Student: The site on this target, a DUF1840 domain-containing protein from Vibrio mytili, mixes greasy side chains with polar groups on strands and loops. How does a helical minibinder cover the one without stranding the other away from water? Here are the sequences.

Target: MLITFRCKAYANVMMFGDVALHMLQLMGVSQTVPSSISPTEAATALSNLKAAIEQEKARAQDEDKQDEDNDDEWAPTPVSLSSRAIPLIELLSAAVADDCDVMWDSN

Starting binder, 84 residues: NNFAPYRSREWARRMYRLLKELMRRVPARNRHNVQVLFEAFREVRKSGSPEDVEELREAIRELIEQVEDDPEARRLLIEMLRLL

Folding the sequences together gives this model.
């Protein structure tokens, strides 16, 4: 299942459903699809997501760094949770700055 | 179509070339979406299931809407749809 986050102020952000539902949980918003949040709710979601990602970075540094064996020669390197969150953080930031709703749907 | 040739080396090489060219073409803000296409392509290669093919098709359609002001990126995406 593909979920797309949308905001008038930013490019859409596509994620597979399990990753996207995890992001919604970290944002502290409804995990229902489709759904939407106001700019005020987006500001809270942004703060929550940033905090959760910083915690995850700290834990990942404490764990090991076993990314030397992910050289599938024609596939990109597997992407960490924090890296997948970056475009969503940018989308939420743009929504707050431009006072726009954020919505997400599956299609 | 249950007989899509997505396991053939020729199909895979054509798809991979298009994906690489698309990655070089799109601006930085869209690169994560092309990464999603790479992941969907890998699942089609691995399983070949109709569900994985449909997910790749839907991801391509979604990205076409985002690149409406870039005709070459749109052309690459449409060409990928024709291979599915």
């Amino acid at each position: 299942m593909l979920i797309t986050f949308r905001c008038k102020a930013y490019a859409n952000v596509m994620m597979f459903g399990d990753v996207a539902l995890h992001m919604l949980q970290l944002m502290g918003v409804s995990q229902t699809v489709p759904s939407s949040i106001s700019p005020t709710e987006a500001a809270t979601a942004l703060s929550n997501l940033k905090a959760a990602i910083e915690q995850e970075k700290a834990r990942a540094q404490d764990e090991d760094k076993q990314d030397e064996d992910n050289d599938d020669e024609w596939a990109p390197t597997p992407v960490s949770l924090s890296s997948r969150a970056i475009p969503l953080i940018e989308l939420l930031s743009a929504a707050v700055a431009d006072d726009c709703d954020v919505m997400w749907d599956s299609n | 179509n249950n007989f899509a040739p997505y396991r053939s080396r020729e199909w895979a090489r054509r798809m991979y070339r298009l994906l690489k060219e698309l990655m070089r073409r799109v601006p930085a803000r869209n690169r994560h979406n092309v990464q999603v296409l790479f992941e969907a392509f890998r699942e089609v290669r691995k399983s070949g299931s109709p569900e994985d093919v449909e997910e790749l098709r839907e991801a391509i359609r979604e990205l076409i809407e985002q690149v409406e002001d870039d005709p070459e990126a749109r052309r690459l995406l449409i060409e990928m749809l024709r291979l599915l």

Tutor: Every structure and outcome we discuss is computed, not measured. At the start, binder helices 2 and 3 cover target M14 and F16 and make polar links to target N12 and R6, while helices 1 and 2 touch target W74.

Student: What happens with R to K at position 29 and V to L at 36, both in binder helix 2?

Tutor: The pair is predicted to be harmless, without gain, so the starting design remains the current lead. K29 still touches target A11, and L36 adds target M15 to valine's partners, M14 and F16. Binder E62 loses its hydrogen bond to target N12.

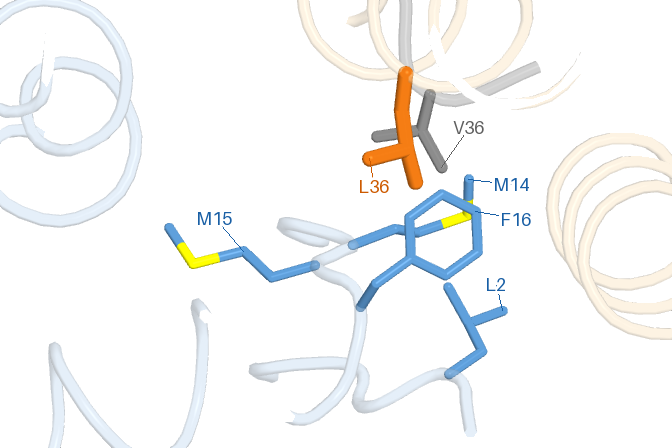
V to L at position 36 near target M14, M15 and F16, with the old side chain gray, the new one orange and the target blue. In every panel, a dashed line is a polar contact in that particular model; the text counts only contacts that most of the models share.

Student: And E to R at 43 in helix 2, with Q to N at 66 in helix 3?

Tutor: This is a better predicted binder and becomes the current lead. E43 had no steady partner, whereas R43 lies against target F16, as arginine's long, flat-tipped side chain can. N66 still hydrogen-bonds to target N12. Binder E55 gains contact with target L2, and E62 a hydrogen bond to target N107. Neither change can take sole credit.

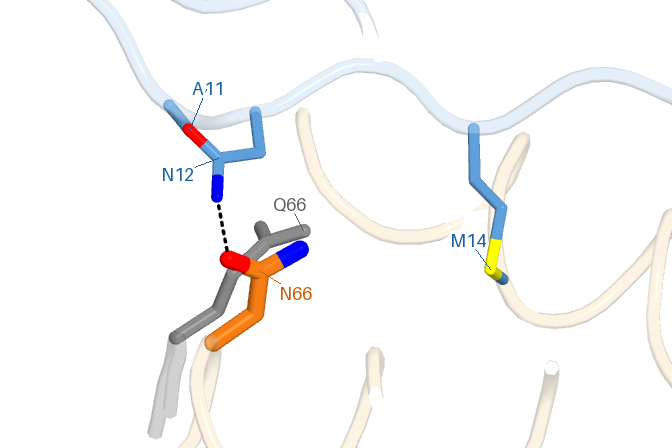
Q to N at position 66, with target A11, N12 and M14.

Student: What about L to K at 37 and A to Y at 40?

Tutor: The modelled interaction gets far weaker, with no reliable placement of the binder. L37 only grazed target M14, and A40 sat against target F16. Tyrosine may crowd that ring, or lysine may disturb the binder's own packing.

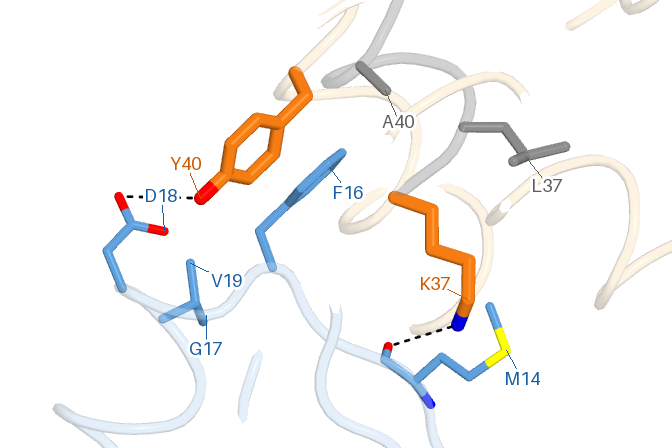
A to Y at position 40 and L to K at 37, near target M14 and F16.

Student: Suppose we combine Y to M at 16, V to L at 36, E to D at 58 and A to L at 59.

Tutor: That is far inferior by the score. Binder position 16 lets go of target W74, and E62 loses its bond to target N107, though D58 makes one. L36 and L59 both touch more of the target, yet it doesn't pay. Leucine at 36 was tolerated earlier, but two enlarged side chains around target M14 may be too much.

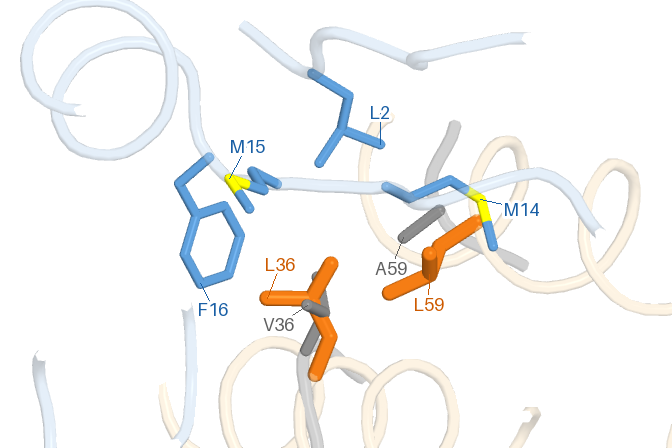
V to L at position 36 and A to L at 59, with target L2, M14 and F16.

Student: How about R to N at 43 and R to K at 45?

Tutor: The score is essentially unchanged, and the current lead stays. N43 only brushes target F16, K45 leaves target W74, and binder E62 loses its bond to target N107. None of these contacts seems indispensable.

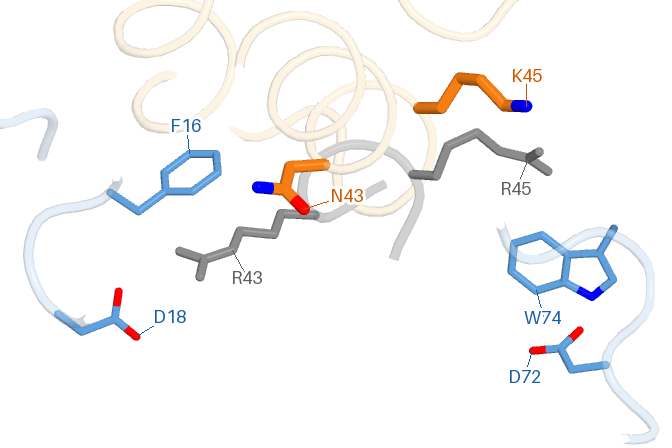
R to N at position 43 and R to K at 45, near target F16 and W74.

Student: Take R to K at 13, F to I at 38, E to I at 39 and A to Y at 40.

Tutor: They are predicted to destabilize the complex greatly. K13 leaves target W74, and position 38 shifts from target P76 to W74. I39 and Y40 still meet target F16, but binder V36 loses target M14 and E55 loses target M1. Perhaps tyrosine's bulk props the helix away.

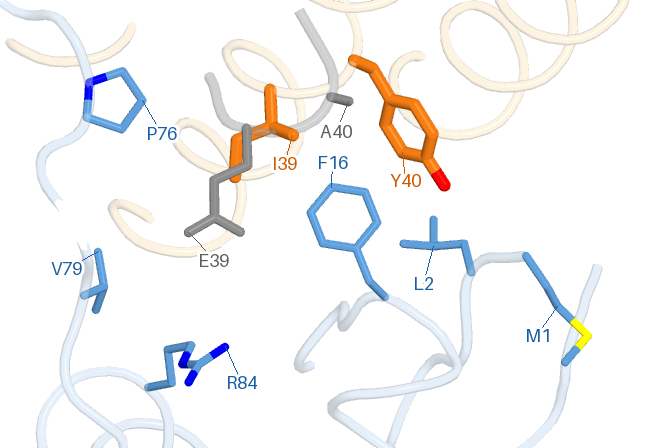
E to I at position 39 and A to Y at 40, with target F16, V79 and R84.

Student: In helix 1, what do R to E at 9 and R to A at 13 do?

Tutor: They are predicted to be neutral and are not kept. R9 skimmed target W74 and R13 rested on it, while neither replacement has a steady partner. That patch apparently contributes little.

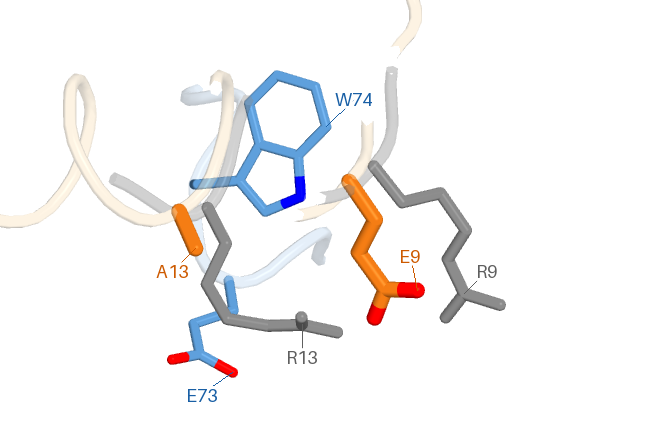
R to E at position 9 and R to A at 13, beside target E73 and W74.

Student: And L to W at 37 with E to Y at 62?

Tutor: This mutant is a much poorer predicted binder, with no trustworthy bound arrangement. E62 packed against target T4 and M14, formed a salt bridge with R6, and hydrogen-bonded to N12 and N107. Tyrosine lacks the charge for that network, though tryptophan's bulk could also be responsible.

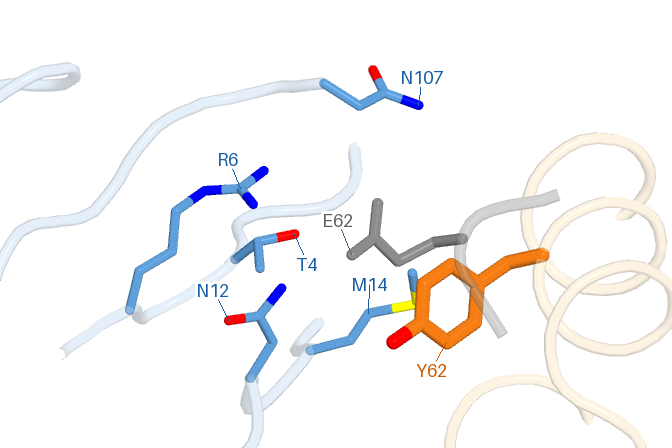
E to Y at position 62, among target T4, R6, N12 and N107.

Student: What of R to K at 13, E to P at 39, A to V at 59 and E to D at 62?

Tutor: The set is predicted to be very harmful. D62 keeps the charge but touches only target L2, perhaps being too short for the polar network. V59 moves from target M14 to F16, and binder V36 and R43 lose M14 and F16 respectively. K13 and P39 keep their partners, though proline may bend helix 2. A new salt bridge from binder R45 to target D72 doesn't compensate.

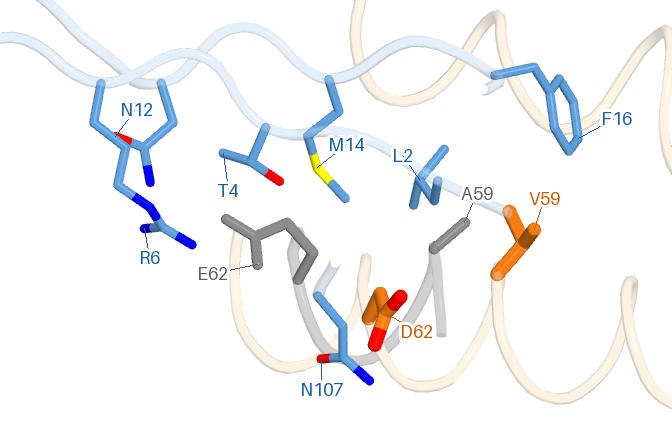
E to D at position 62 and A to V at 59, with target L2, R6, M14 and F16.

Student: How do E to I at 55 in helix 3 and A to L at 73 in helix 4 fare?

Tutor: The modelled interaction gets stronger, making this the current lead. E55 hydrogen-bonded to the backbone of target M1 and touched M1, L2 and F16. I55 keeps only F16, but a hydrocarbon plausibly suits that ring better than a charge that is costly to strip of water. Position 73 has no steady target contact either way, although it might help indirectly.

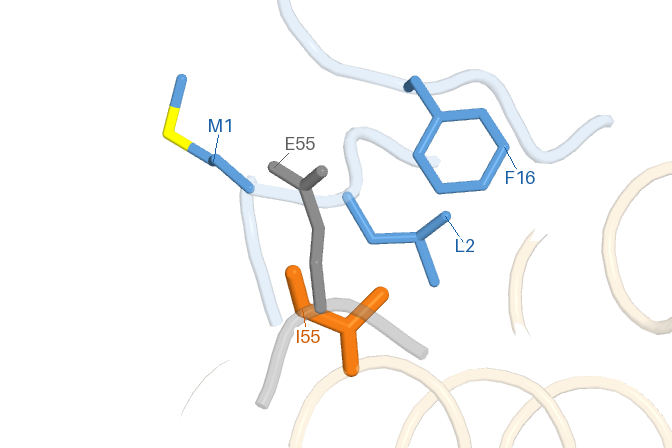
E to I at position 55, near target M1, L2 and F16.

Student: Consider N to S at 33, R to W at 43, E to F at 58 and E to S at 62.

Tutor: The result is inferior by the score. S33 loses asparagine's hydrogen bonds to the backbone of target N12 and M14, and W43 leaves target F16. S62 bonds to target T4 and N12 but gives up the R6 salt bridge, which binder E65 takes over. F58 spreads across target L2, T4 and D105 to N107, yet that added surface apparently cannot repay the losses.

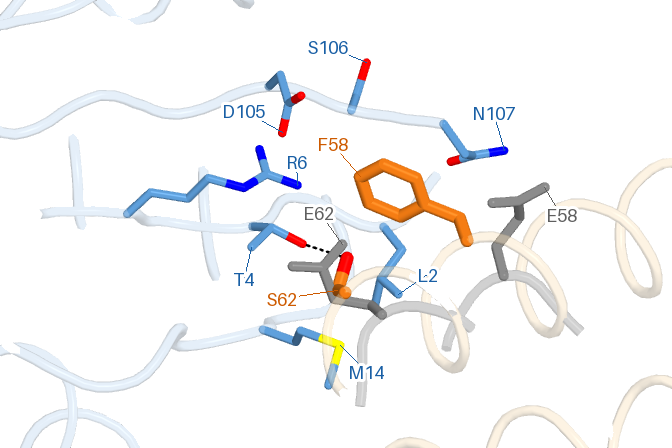
E to S at position 62 and E to F at 58, with target T4, R6 and N107.

Student: What about H to N at 32 and R to I at 43?

Tutor: That gives a poorer predicted binder. Like histidine, N32 bonds to the backbone of target M14 and touches P87, and I43 still meets target F16. The contacts don't explain the drop.

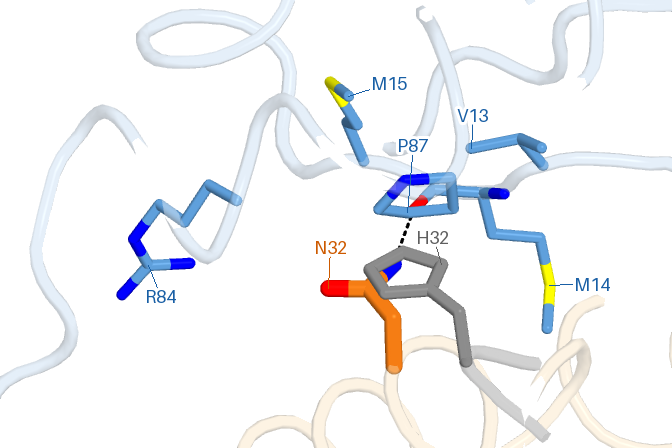
H to N at position 32, near target V13, M14 and P87.

Student: And V to D at 36 with A to G at 59?

Tutor: The modelled interaction weakens sharply, leaving no dependable pose. Both original residues covered target M14, and V36 also F16. Aspartate would bury a charge on this greasy patch, while glycine removes a methyl group and can loosen a helix.

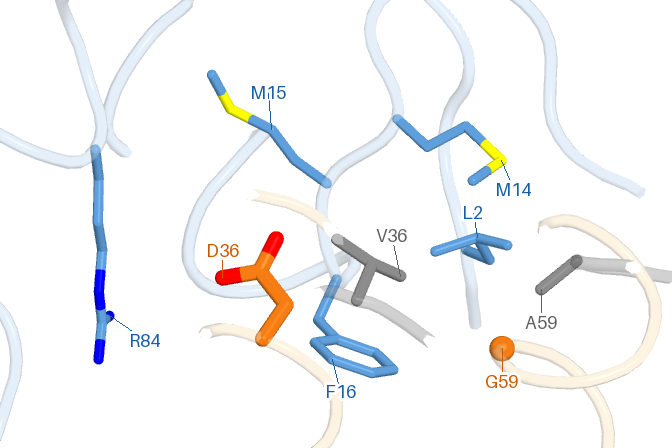
V to D at position 36 and A to G at 59, with target M14 and F16.

Student: Suppose we make N to V at 33, A to Q at 59, E to W at 62 and N to L at 66.

Tutor: These are predicted to be severely harmful, and the binder's position becomes uncertain. N33, E62 and N66 all hydrogen-bonded to target N12, and their replacements are hydrophobic, probably leaving target polar groups unpaired. Glutamine may also crowd target M14, where A59 sat.

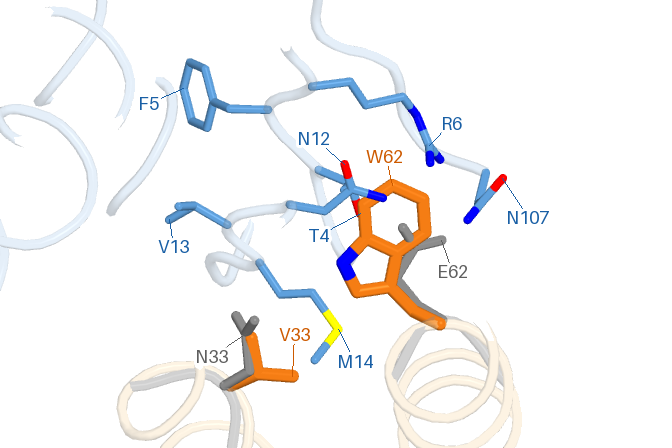
E to W at position 62 and N to V at 33, laid onto the earlier design's pose near target R6, N12 and M14.

Student: How about R to I at 29, L to F at 37, R to L at 43 and E to W at 58?

Tutor: It is a far poorer predicted binder, with no credible docking. R29 lay on target Y10 and A11, and R43 on F16, while L37 and E58 hardly met the target. The cause is unclear, but all three mutants altering L37 lose their pose, hinting at a structural role.

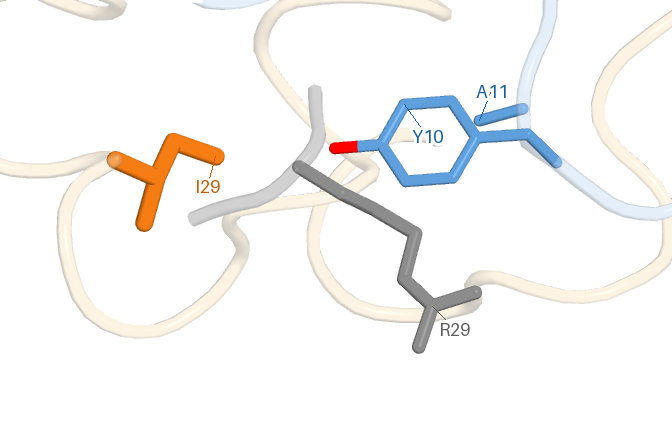
R to I at position 29, laid onto the earlier design's pose beside target Y10 and A11.

Student: What do A to I at 40 and I to F at 55 do?

Tutor: They are predicted to destabilize the complex. I40 still touches target F16, but F55 trades that ring for target M1, and binder V36 loses it too. Larger side chains seem to spoil the fit around F16.

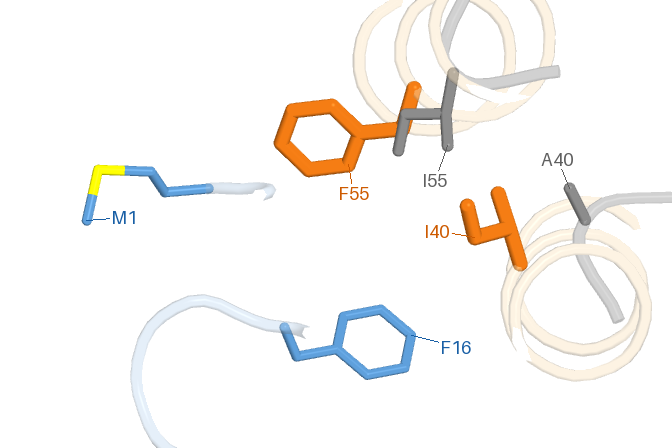
I to F at position 55 and A to I at 40, with target M1 and F16.

Student: And N to M at 2, R to Q at 29, E to K at 58 and N to Q at 66?

Tutor: This mutant is superior by the score and becomes the current lead. M2, in a binder loop, has no steady target contact. Q29 keeps target Y10 and A11, K58 only skims target L2 and N107, and the restored Q66 keeps a hydrogen bond to the backbone of target N12, dropping asparagine's other one. These contacts don't account for the gain.

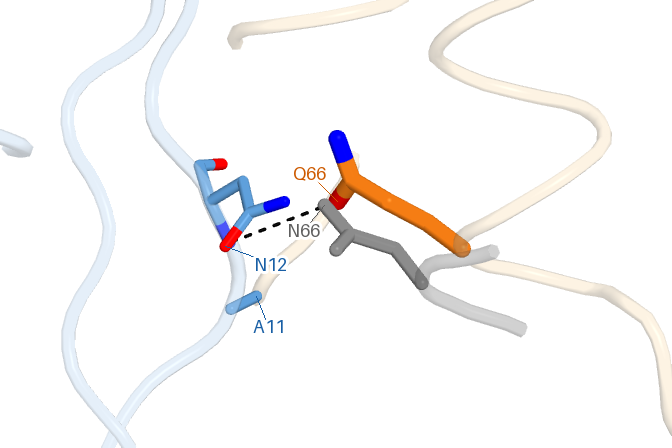
N to Q at position 66, beside target A11 and N12.

Student: Which design is best overall?

Tutor: That one, a far better predicted binder than the start, with a confidently modelled interface. It carries the new residues M2, Q29, R43, I55, K58 and L73.

Its sequence: NMFAPYRSREWARRMYRLLKELMRRVPAQNRHNVQVLFEAFRRVRKSGSPEDVEILRKAIRELIEQVEDDPELRRLLIEMLRLL

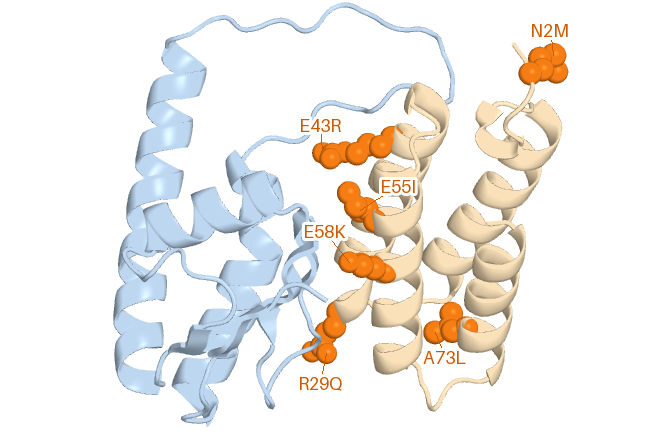
The whole final complex, with the target pale blue, the binder pale orange and side chains that differ from the start as orange spheres.

Student: So what does this target want?

Tutor: The predictions favor compact hydrophobic side chains over target M14 and F16: binder V36, A40, I55 and A59, with E39 and R43 also lining F16. Beside them, they favor polar partners: H32 and N33 for the target backbone, glutamine or asparagine at 66 for target N12, and glutamate at 62 for target R6, N12 and N107. Contacts with target W74 look optional.

Since the changes came in groups, blame is tentative. Still, the predictions argue against bulk at 40 or 59, charge at 36, proline in helix 2, replacing L37 or E62, and trading the polar network for more greasy surface.